# Fitting an antibody to a polar patch on ribonuclease VapC

Charged side chains, amides and backbone groups are already well satisfied by water, so a binder that covers them must offer well-placed partners in return. That was the problem at this largely polar site on ribonuclease VapC, where helices, strands and loops meet.

Target sequence: MGIVIDTDILIDLLRNKEYAVSKIKGLEKNEELATTDINAFELYFGAYNSRDKEKNIASTKGLLKTMTLLHTQEESMETAGRIFAQRRAKGKMIEIRDLLIAAIALQNGCKLITNNRNHFEGIEGLSICDGYN

Starting antibody Fv: VH: DVQLQESGPSLVKPSQTLSLTCSVTGDSITNWHISWIRKFPGNRLEYMGFVDDEGNTNYNPSLKSRISITRDTSKNQYYLDLNSVTTEDTATYYCANRILRYWGQGTLVTVSA VL: DIVLTQSPATLSVTPGNSVSLSCRASQSVYRPLHWYQQKSHESPRLLIKYADTSLSGIPSRFSGSGSGTDFTLSINSVETEDFGMYFCQQSRRNLYTFGGGTKLEIK

Predicted complex (target, then binder):
């Protein structure tokens, strides 16, 4: 089974936070570590927006090489579009980044680990693992 | 390095319970998820189920009434029990981690009168 | 259940030639389709994960392709150590299923 690691946890890994490193090391025994194109975009935005751009870009590339990078695909984007429309009709909006990450995880049969469970609440079929906050 | 090794009887009579042990060395199993897989004569592989790090199980529906996967963290071992076996349960049995990256050597179990 | 059908059942090849092994799913798996090698008296070894991603240490002559229902494992310039069984496996669902296998043997 794969597990998609959300950006907040990836940032803590880049910062070498002990609780993030320990959590992810515990998972890699049982889960294929993955992330998405959306998460990669967020990491690179953070790196280019930082004071030490060259170091942070290199660190981001290094981290992403340790994971399976899952991509947007037509089927996952169709699923995302359907879910977004359903949520808008019910007045229960979801941020686009959260929706896209969830759809990619769903289409690849992956769980999602995040410190922001509430952002992903109510997405049918999505298995969410709590982080450490 | 983590290693898995299956053990148990090589011959079981029909209607009995097949009982196998997976012994793990190189790490504590408290945080591991372990699967059982079998390979029939003719090379067909069947995923039997797994037990997670909290002791929760997920079984192949075709085996659900007959299978039990358990663990003992103090012995660093996992167990497979398959009840009411028939000759169709003759197979090589493997334990592996959840993502099927670490495998035991496999143990052949023959079900015969 | 997601049924995986592998073809051919047996593939005879002269070392140095290239081959392709097929895996077809009964319903779309998208990308969580993985390839294993099993040599005689050994346990299965993961070669390719998520259709096309090679594991570290796997020779570059192995490559995977496909998505959805049709998947291919390609071996360029087969070597004598490559003979054995090859299985596909899906992890789209918690109930993993395997293909029936392709035996790669010397011609």

Nothing was measured in the laboratory: all structures and binding outcomes are computational predictions. Numbering is sequential along each chain, and binder residues are marked heavy or light.

Initially, the heavy chain gripped target residues K29 to E32, while the light chain spanned M1, E32, the stretch from T68 to E75, and Q107 and N108. Each trial modified the best design so far.

## 1. Light K49R

The light K49R variant's affinity was estimated to be far lower than that of the starting design. The framework lysine had formed a salt bridge with target E32 and a hydrogen bond to T68. With arginine, the complex could not be modelled reliably. Charge was preserved, so the bulkier guanidinium group may have fitted poorly.

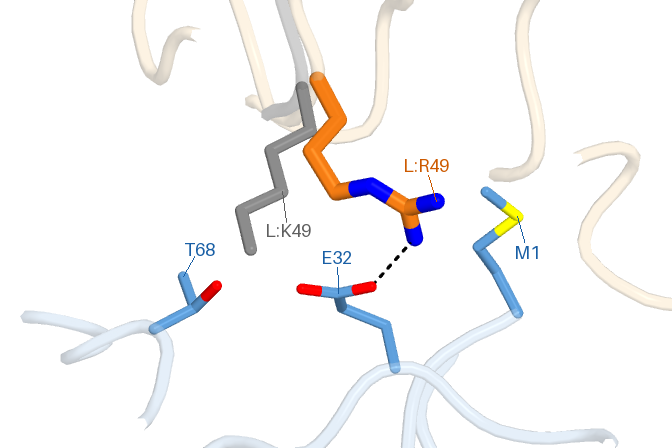
Light K49R near target M1, E32 and T68, with the old side chain gray, the new one orange and the target's residues blue. Here and below, any dashes link polar atoms that lie close in one sampled model; the text counts only contacts that most of the models share.

## 2. Light P32T

Relative to the starting design, light P32T was predicted to bind worse. The proline in CDR-L1 had rested against target N108, and the variant's placement was uncertain. Proline restricts the backbone, so threonine may have loosened the loop.

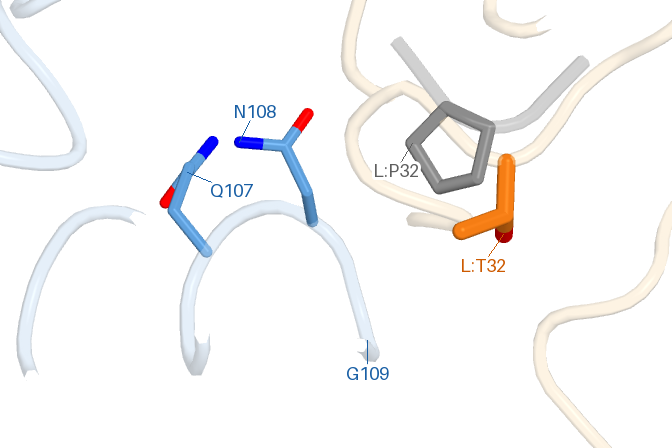
Light P32T near target Q107, N108 and G109.

## 3. Heavy W32Y

Under heavy W32Y, the predicted interface became neither stronger nor weaker. Either ring in CDR-H1 lay against target K29, suggesting that the smaller aromatic sufficed. Light Y30 gained a hydrogen bond to the target's H71 backbone, but the substitution was not kept.

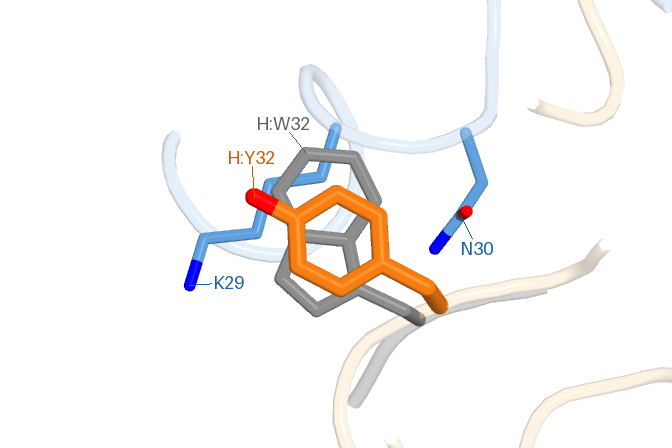
Heavy W32Y beside target K29 and N30.

## 4. Heavy W32P, heavy H33L and light K49D

Heavy W32P, heavy H33L and light K49D were made together, and the predicted outcome was a large decline. The original residues had contacted target K29, N30 and E32, respectively; the variant had no dependable binding geometry. Aspartate could repel E32, and proline could distort CDR-H1, but their effects could not be separated.

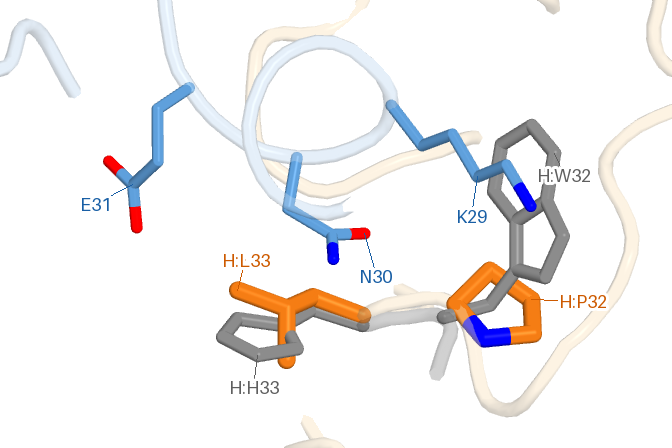
Heavy H33L and W32P near target K29, N30 and E31, with the variant laid onto the earlier design's pose.

## 5. Heavy N31D, heavy I99L and light R92K

With heavy N31D, heavy I99L and light R92K, affinity was estimated to be far higher than that of the starting design. Heavy D31 retained its backbone hydrogen bond to target N30, and its new negative charge paired with K29. In CDR-H3, heavy L99 extended isoleucine's contact with target N30 and E31 to E32. Light K92 only grazed the region around target Q107, where arginine had packed.

Elsewhere, light Y30 gained a hydrogen bond to target Q107 and light R31 engaged N108, while heavy N97 lost its bond to the K29 backbone. This trial alone could not divide the credit. All three substitutions were carried forward as the best design so far.

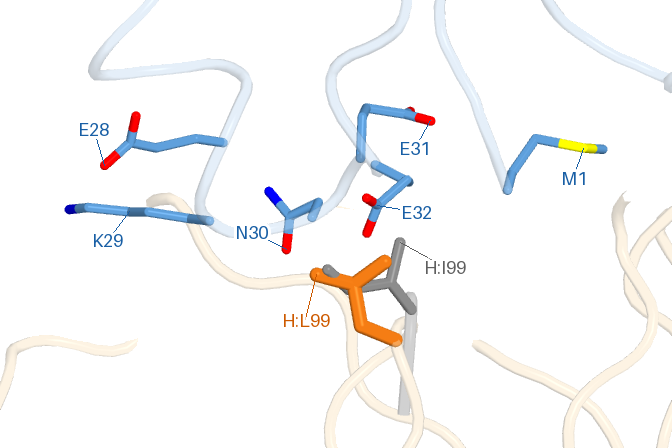
Heavy I99L among target M1, E28, K29, N30, E31 and E32.

## 6. Light Y30L

Relative to the best design so far, light Y30L was predicted to bind about the same. Tyrosine had contacted target E75 and hydrogen-bonded to Q107; leucine lay against Q107 and N108. A new bond from light S28 to target E75 may have compensated. Tyrosine stayed.

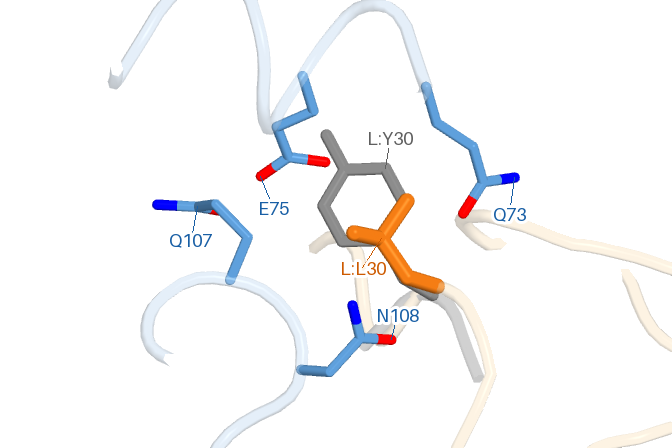
Light Y30L near target Q73, E75, Q107 and N108.

## 7. Heavy L99I

Under heavy L99I, the modelled interface became weaker. Isoleucine no longer reached target E32, and light Y30 and R31 lost their bonds to target Q107 and N108. Hydrogen bonds gained by heavy N97, light S28 and light Y30 evidently did not compensate. This reversal isolated a contribution from leucine, whose branch lies farther from the backbone and may have seated both chains better.

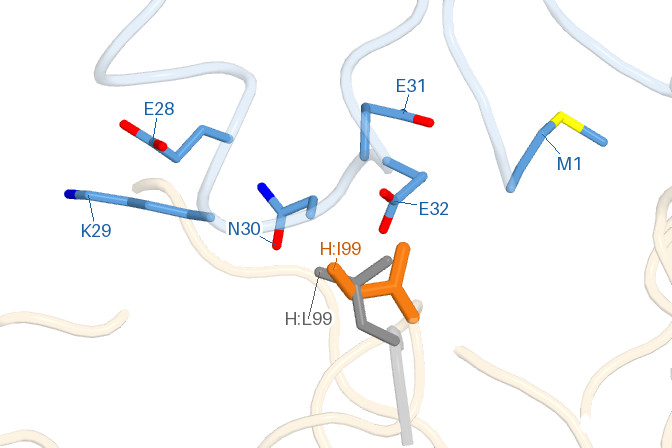
Heavy L99I among target M1, E28, K29, N30, E31 and E32.

## 8. Heavy W32H, light P32N and light K92H

Combining heavy W32H, light P32N and light K92H brought a large predicted decline in binding. The replaced residues had lain against target K29, against N108 and loosely near Q107, respectively. No reliable arrangement emerged for the variant. Losing the proline was a plausible contributor, given trial 2, but was not isolated here.

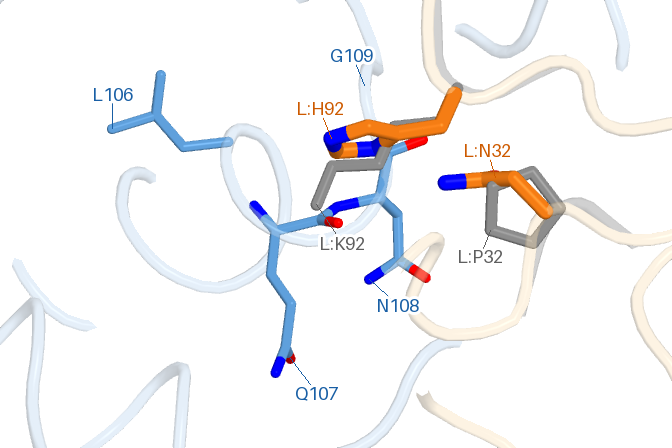
Light K92H and P32N near target L106, Q107, N108 and G109, with the variant laid onto the earlier design's pose.

## 9. Heavy D27S, light V29S and light R93A

The affinity of the variant carrying heavy D27S, light V29S and light R93A was estimated to be far below that of the best design so far. Heavy S27 could not maintain aspartate's salt bridge with target K29. Both light positions had only marginal contact before and after, yet light Y30 and R31 lost their bonds to target Q107 and N108. Lost charge pairing or a shifted CDR-L1 could have contributed.

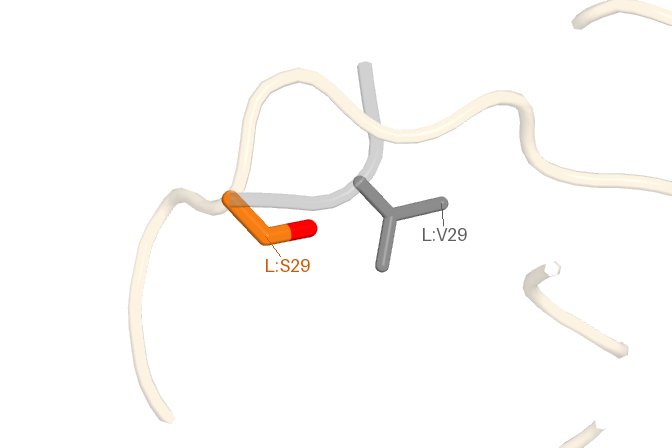
Light V29S, with no target residue close enough to be drawn.

## 10. Light N94D

Compared with the best design so far, light N94D was expected to bind about equally well. Aspartate in CDR-L3 settled against target M1, which asparagine had only brushed, and light S28 bonded to target E75. The added contact brought no clear predicted benefit, and the substitution was dropped.

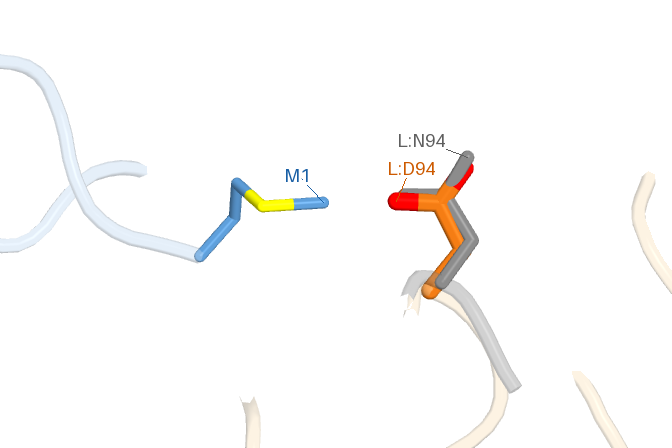
Light N94D beside target M1.

## 11. Heavy D31T, light Y30F and light R93K

Under heavy D31T, light Y30F and light R93K, the predicted interface became much weaker. Heavy T31 kept the backbone bond to target N30 but lacked the charge to pair with K29. Light F30 spread across target Q73, E75, Q107 and N108 without tyrosine's hydrogen bond, and light K93 lost arginine's faint contact with M1.

Light R31 also released target N108, and light Y50 left E32, although light S28 and K92 gained hydrogen bonds. Since light Y30L had been tolerated, the missing hydroxyl alone seemed an unlikely explanation.

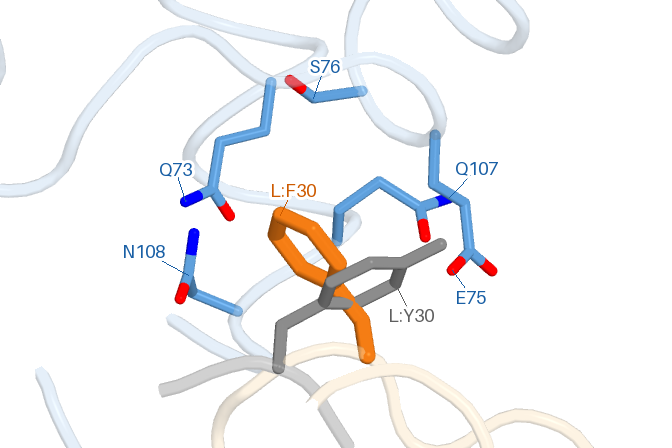
Light Y30F near target Q73, E75, S76, Q107 and N108.

## 12. Heavy H33S, heavy L99I and light K92R

Heavy H33S, heavy L99I and light K92R were introduced together, and predicted binding declined sharply. Heavy S33 preserved histidine's contacts with target N30, but heavy I99 touched only E31, giving up N30 and E32. Light R92 hydrogen-bonded to target Q107, which lysine had merely skimmed, while light Y30 and R31 lost their bonds to Q107 and N108. As in trial 7, local gains accompanied an overall loss.

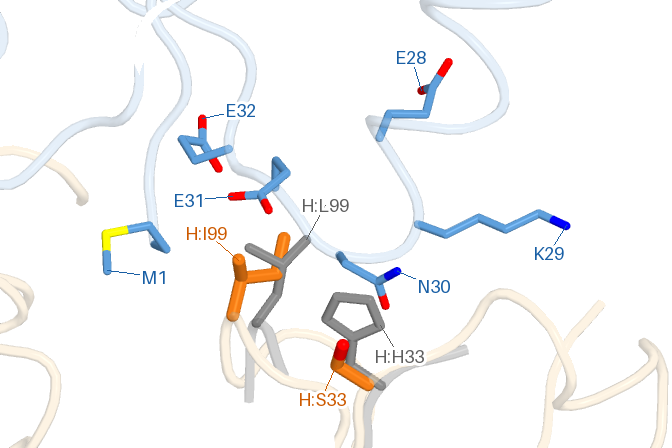
Heavy L99I and H33S near target M1, E28, K29, N30, E31 and E32.

## 13. Light R31L

The light R31L variant's affinity was estimated to be far lower than that of the best design so far. Arginine had lain against target L70 and N108, bonding to N108 through its own backbone; leucine only brushed Q107. Light Y30 and S67 lost bonds to target Q107 and Q73, despite gains elsewhere. A branched, nonpolar side chain may have suited this polar spot poorly and displaced the loop.

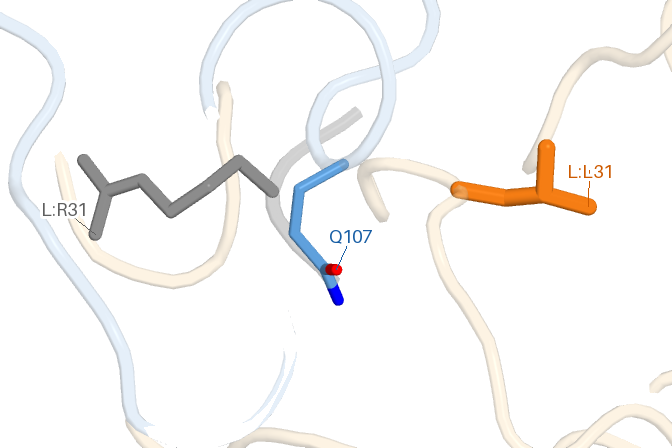
Light R31L near target Q107, with the old binder laid onto the new pose.

## 14. Light Y30W, K49R and N94P

Relative to the best design so far, the variant with light Y30W, K49R and N94P was predicted to bind far worse. The original residues had met target E75 and Q107, E32 and, faintly, M1, respectively. The variant could not be placed with confidence. Light K49R had behaved similarly alone, so little could be concluded about its companions.

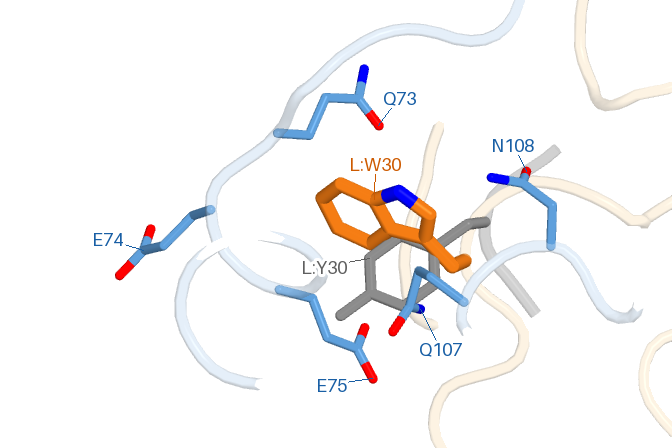
Light Y30W near target Q73, E74, E75, Q107 and N108.

## 15. Light R31Q

Under light R31Q, the predicted interface became stronger. Glutamine retained the contact with target L70 and the backbone bond to N108, and added hydrogen bonds to the backbones of L69 and H71. Its amide can both donate and accept, which probably suited this exposed backbone better than arginine or leucine did. Light S28 also bonded to target E75, and light Y30 reached Q73. This became the best design so far.

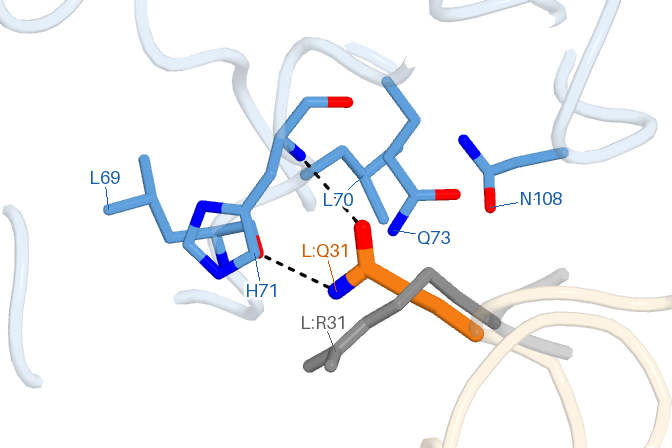
Light R31Q near target L69, L70, H71, Q73 and N108.

## 16. Heavy W32Y, heavy H33Y and light N94D

Heavy W32Y, heavy H33Y and light N94D together left predicted binding essentially unchanged. The tyrosines preserved the contacts with target K29 and N30, and light D94 moved closer to M1. Heavy D27 lost its salt bridge with target K29, suggesting that this pairing was not indispensable. These substitutions were not kept.

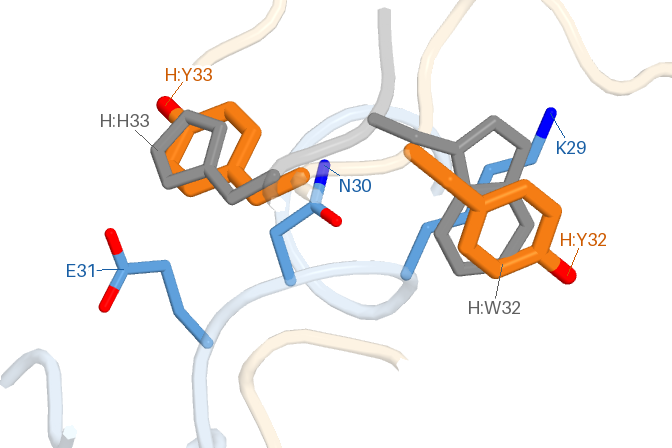
Heavy H33Y and W32Y near target K29, N30 and E31.

## What this target wants from a binder

The best design overall came from trial 15 and carried heavy N31D, heavy I99L, light R31Q and light R92K. It had a confidently modelled interface and was predicted to bind far better than the start.

Final design: VH: DVQLQESGPSLVKPSQTLSLTCSVTGDSITDWHISWIRKFPGNRLEYMGFVDDEGNTNYNPSLKSRISITRDTSKNQYYLDLNSVTTEDTATYYCANRLLRYWGQGTLVTVSA VL: DIVLTQSPATLSVTPGNSVSLSCRASQSVYQPLHWYQQKSHESPRLLIKYADTSLSGIPSRFSGSGSGTDFTLSINSVETEDFGMYFCQQSKRNLYTFGGGTKLEIK

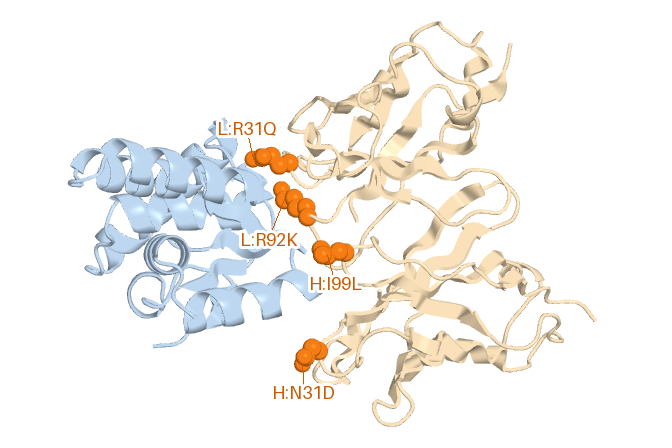
The whole final complex, with the target pale blue, the binder pale orange and side chains differing from the start as orange spheres.

On the heavy chain, the predictions favored leucine at 99, across target N30 to E32, and tryptophan or tyrosine at 32, against K29. The preferred design also paired heavy D27 and D31 with target K29, though neither was tested alone, and heavy R101 with E32. Heavy 33 bonded to target N30 through its backbone and accommodated histidine or tyrosine.

On the light chain, the predictions favored glutamine at 31 for the target's L69 and H71 backbone, proline at 32 against N108, and lysine at 49 for E32. Light Y50 and Y96, never varied, bonded to the target's G2 and M1 backbone. Light 30 accepted tyrosine or leucine, and light 94 asparagine or aspartate; light K92 was never assessed separately.

The predictions argued against light K49R, P32T and R31L, and against isoleucine at heavy 99. Preserving charge or hydrophobicity was not enough: side-chain shape and well-placed hydrogen-bonding groups appeared to matter more than simply adding contact.